Researcher: What is the target, and where does the binder sit on it?

Modeller: It is the CRISPR-associated endonuclease Cas2 from Candidatus Uhrbacteria. The site is its last β-strand and the adjoining face of the sheet. The structures and effects I describe all come from prediction, and real binding could differ.

Researcher: The target sequence is MTKRNEVFQEILDVITEGGGLLMEWMENPHALRRRIRGTIPSEEWDRLFADKRKKRALRRLRKKKWIENKQKGNEIVFDLSNDAVIEYLKLSISQVNLNTHHNETLVIFDIPEVARNARQRFRRLLKKLGFRQAQLSVWSSLKDISPQMHSLITVLGIQKWVNVYRAILLN

The starting minibinder is MEKIEAEYEVEVNGKNYKLAQLSEGKEKFLKVFDENGKEVIRIDNISANTSDLELLMSLVLKRIKEKEEQ

How do they meet?

Modeller: The binder's fourth strand pairs with the target's last, with V40, R42 and D44 hydrogen bonded through the backbone to target L170, I168 and R166. A loop then leads into a helix lying across the sheet. Each mutant is made from, and compared with, the best design so far, the template.

Researcher: What does L59F do, in the binder's helix?

Modeller: It is predicted to bind better and becomes the template. Leucine rests on target L106 and makes a backbone hydrogen bond to Q135. Phenylalanine gives up that bond but reaches target E104 and A167 as well as L106, so the larger ring probably fills this mostly nonpolar patch more completely.

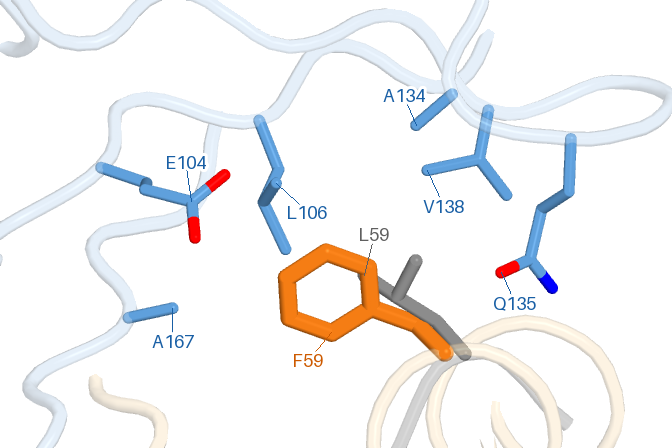
L59F, with the old side chain gray, the new one orange, and target residues including E104, L106 and A167 blue. In every panel, a dashed line is a polar contact in that particular model; the text goes by what most predictions agree on, which may be fewer bonds.

Researcher: And F59Y with R63N, a helical turn apart?

Modeller: That is a predicted loss. Tyrosine hydrogen bonds to target E104 but leaves A167, while the short, neutral asparagine drops arginine's salt bridge to E104 and only grazes L169. Either change could be responsible.

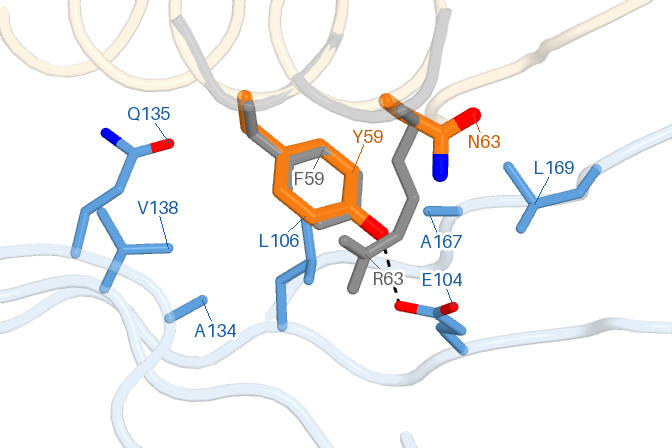
F59Y and R63N with target E104, L106, A167 and L169.

Researcher: What about D52R in the loop, with L55G in the helix?

Modeller: The mutant is predicted to bind far worse, and no reliable complex emerges. In the template, D52 lies against target I108 and hydrogen bonds to N163 and Y165, while L55 touches I108 and S137. Reversing a charge and removing a side chain together leaves the cause open.

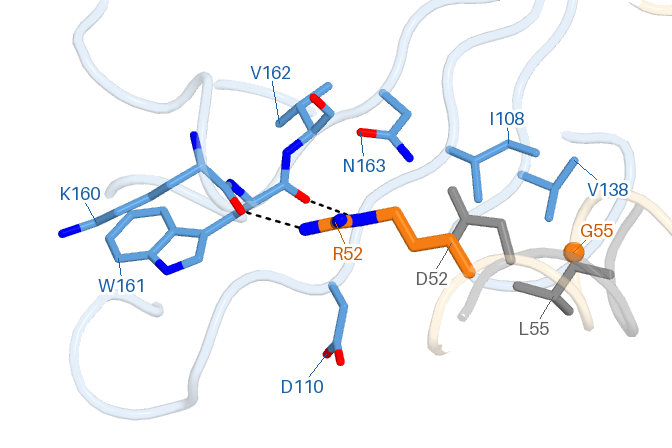
D52R and L55G with target I108, V138 and N163.

Researcher: How does D52T with R63K fare?

Modeller: It brings a large predicted loss, with the binder's placement uncertain. Lysine keeps the positive charge that faces target E104, whereas threonine removes the carboxylate beside N163 and Y165, making it the likelier cause.

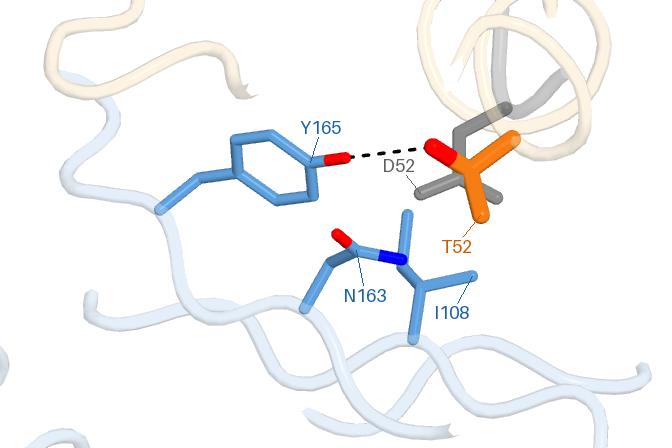
D52T with target I108, N163 and Y165.

Researcher: Take K38L, just before the pairing strand, and L56Y in the helix.

Modeller: Predicted binding is much weaker, with no dependable structure. K38 only brushes target N171, but L56 nestles against I108 and Y165, where a tyrosine may be too bulky.

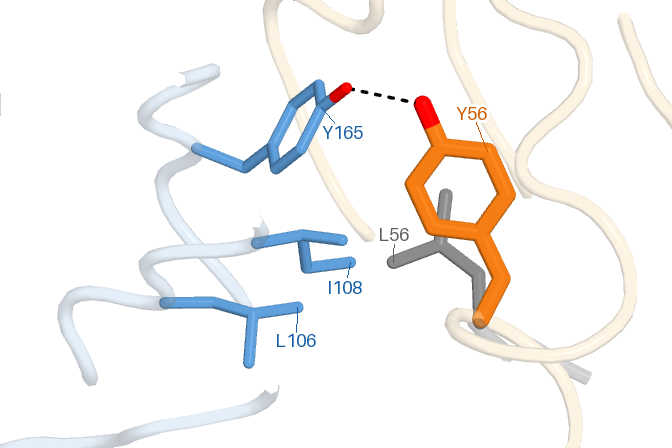
L56Y with target L106, I108 and Y165.

Researcher: What of D44F on the strand, with K67L late in the helix?

Modeller: Predicted binding is about the same, so the template stays. F44 keeps the backbone bond to target R166 and adds packing against R166 and I168, and L67 reaches L169. Binder F59 and R63 lose touch with target A167 and L169 respectively, which may cancel the benefit.

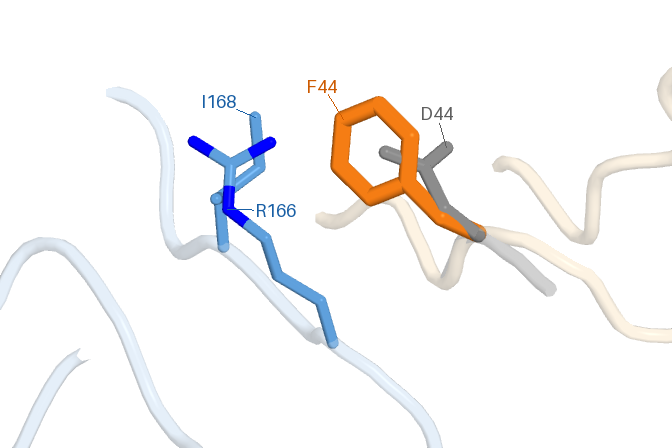
D44F with target R166 and I168.

Researcher: And D52S by itself?

Modeller: It is predicted to bind far more weakly, and the complex cannot be placed with confidence. Here the aspartate is tested alone. Serine is shorter and uncharged, and presumably cannot replace its hydrogen bonds to target N163 and Y165.

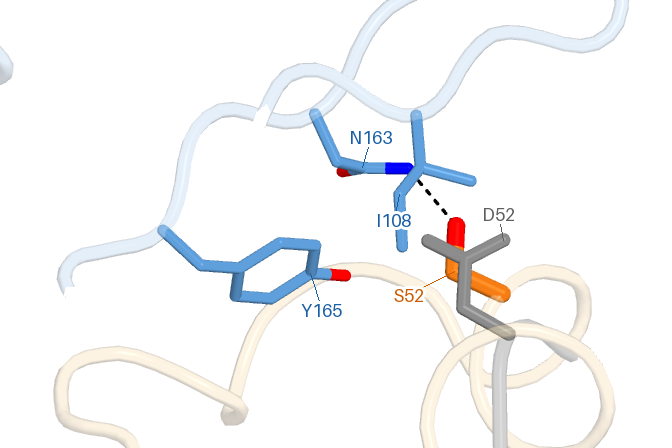
D52S with target I108, N163 and Y165.

Researcher: What happens with I43T on the strand and K62R in the helix?

Modeller: A large predicted loss, without a trustworthy binding position. I43 covers target Y165 and A167, which should suit a smaller, polar threonine poorly. K62 hydrogen bonds to the backbone of target A134, though, and arginine might disturb that too.

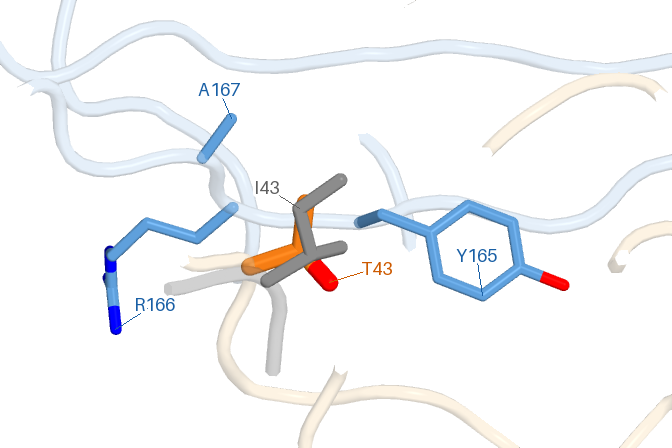
I43T with target Y165, R166 and A167.

Researcher: Suppose F59L is combined with K67L.

Modeller: That mutant is predicted to bind worse. L59 recovers the bond to target Q135 but loses E104 and A167, and L67 meets target L169 as binder R63 leaves it. This fits the earlier preference for phenylalanine at 59.

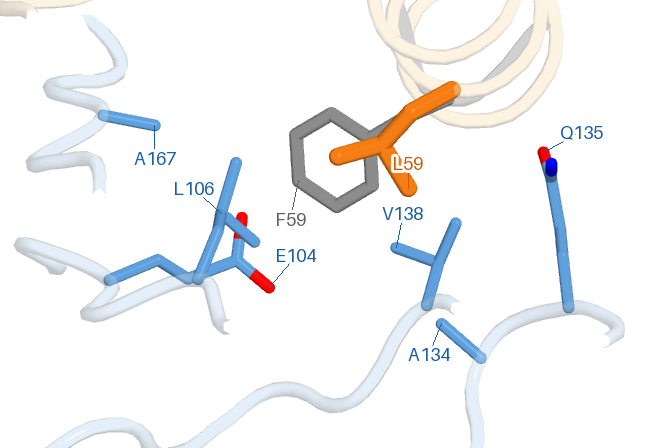
F59L with target E104, L106, Q135 and A167.

Researcher: How about D44E with R63K?

Modeller: The pair is a predicted gain, and both enter the template. E44 keeps the strand pairing, and its longer side chain forms a salt bridge with target R166 and touches I168. K63 preserves arginine's contacts with target E104 and L169. The new charge pair is a plausible reason, though neither change is tested alone.

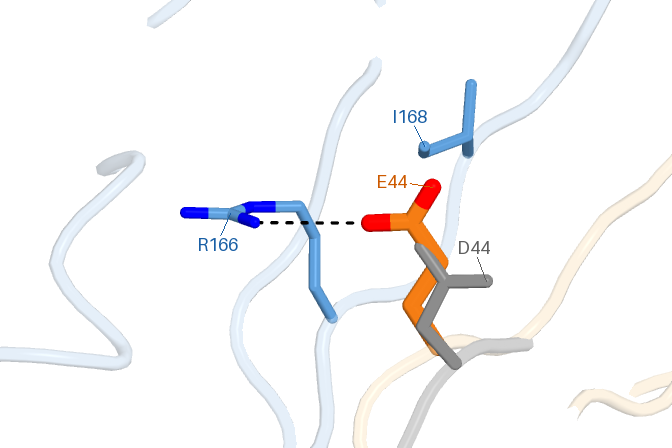
D44E with target R166 and I168.

Researcher: What about D52I, with S58L in the helix?

Modeller: Binding is predicted to be far weaker, and no convincing arrangement appears. Both changes put hydrocarbon where polar side chains made hydrogen bonds, D52 to target N163 and Y165, and S58 to Q135.

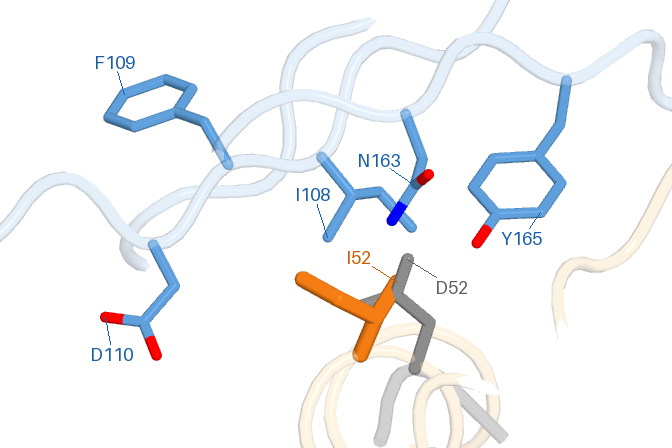
D52I with target I108, N163 and Y165.

Researcher: And I41A on the strand, with F59L?

Modeller: This is predicted to bind much worse. A41 still touches target L169, but has less surface to offer. L59 moves from target L106 and A167 to V138, and binder S58 and K62 lose their hydrogen bonds to target Q135 and A134. Shrinking both side chains may unseat the helix.

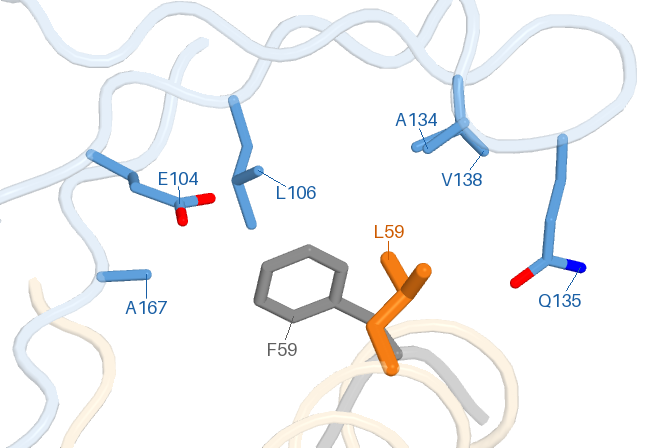
F59L with target L106, V138 and A167.

Researcher: What do R42Y and N45Q do, both on the pairing strand?

Modeller: The mutant is predicted to bind more tightly, so both are kept. Y42 holds target I168 much as arginine does, while Q45 settles against Y165, which asparagine only skims. Binder I46 also gains a backbone bond to target V164 and contacts with S146 and H150. That extension of the strand pairing may explain the gain.

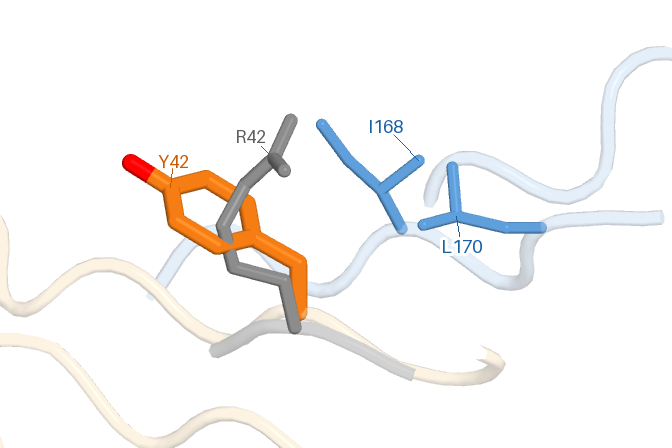
R42Y with target I168 and L170.

Researcher: Then Y42R, with A48P in the loop?

Modeller: No real difference is predicted, and the template stands. R42 keeps the backbone bond and packing with target I168. P48 loses alanine's contact with target N163, but binder S47 picks it up while leaving H150. Tyrosine seems dispensable at 42, unless proline masks a loss.

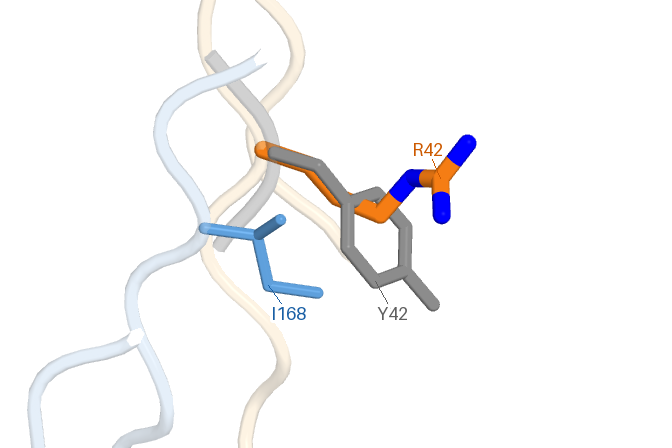
Y42R with target I168.

Researcher: Consider I46Q in the loop, with L56Y.

Modeller: The predicted loss is large, and the docking is unreliable. I46 sits among target S146, H150, V164 and Y165, where a polar glutamine may fit poorly. L56Y has already accompanied such a loss, so crowding near target I108 is also a candidate.

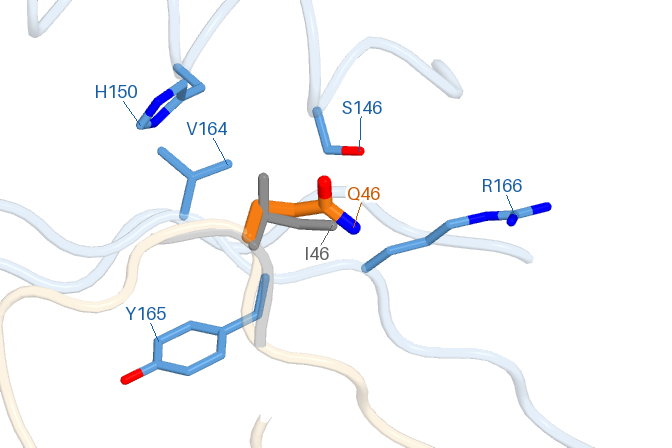
I46Q with target S146, H150, V164 and Y165.

Researcher: What about S47T in the loop, with L55G?

Modeller: This one is predicted to bind better and becomes the template. Threonine keeps a hydroxyl and adds a methyl group, fitting against target H150, N163 and V164 and hydrogen bonding to the latter two. Binder N49 gains bonds to target V162 and N163. G55 gives up most of leucine's contact with target I108 and V138, so the better seated loop probably matters more, although either change could produce it.

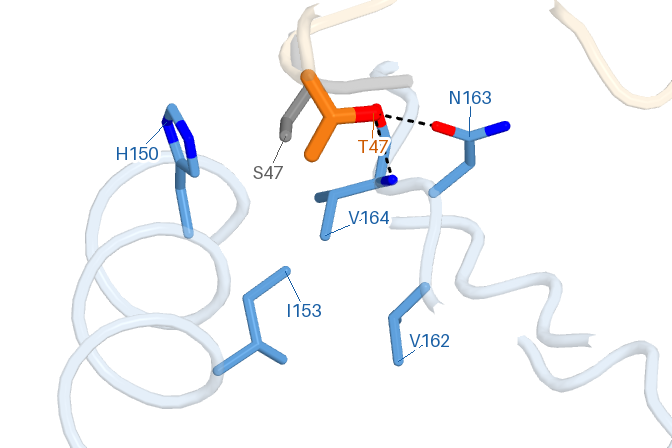
S47T with target H150, N163 and V164.

Researcher: And D52F with F59I?

Modeller: They are predicted to bind far more weakly. F52 leaves target I108 to lie on Y165, and binder T50 loses its backbone bond to target N163. I59 keeps target L106 but trades A167 for V138. Both positions have been sensitive before, so both may contribute.

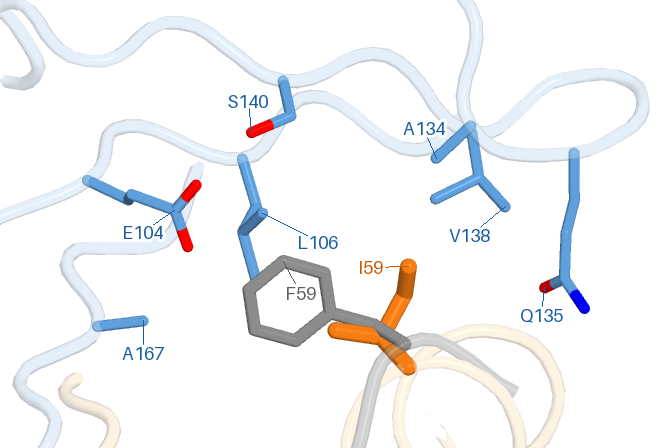
F59I with target L106, V138 and A167.

Researcher: Which design comes out best overall?

Modeller: The one carrying R42Y, D44E, N45Q, S47T, L55G, L59F and R63K. It is predicted to bind far better than the start, with a confidently modelled interface.

Its sequence is MEKIEAEYEVEVNGKNYKLAQLSEGKEKFLKVFDENGKEVIYIEQITANTSDLEGLMSFVLKKIKEKEEQ

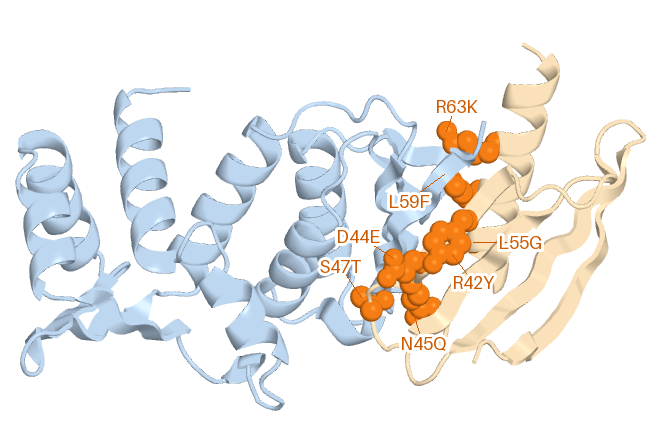
The final complex, with the target pale blue, the binder pale orange and the changed side chains as orange spheres.

Researcher: So what does this target want from a binder?

Modeller: The predictions favor a strand whose backbone, at binder positions 40, 42, 44 and 46, pairs with target L170, I168, R166 and V164. Side chains at 42 and 44 seem adaptable. E44 accompanies a gain, though its salt bridge is absent from the final model. Nonpolar I41, I43 and I46 cover target L169, A167 and Y165, and polar T47 and N49 fasten the loop around target N163.

Aspartate at binder position 52 is the clearest preference: every mutant replacing it is predicted to bind far worse. In the helix, the predictions favor leucine at 56 against target I108, phenylalanine at 59 over L106 and A167, and a positive charge at 63 facing E104, while 55 can do without a side chain. They argue against replacing D52 or shrinking F59 and, less firmly because those changes come in pairs, against tyrosine at 56 or 59, alanine at 41, and polar residues at 43 or 46.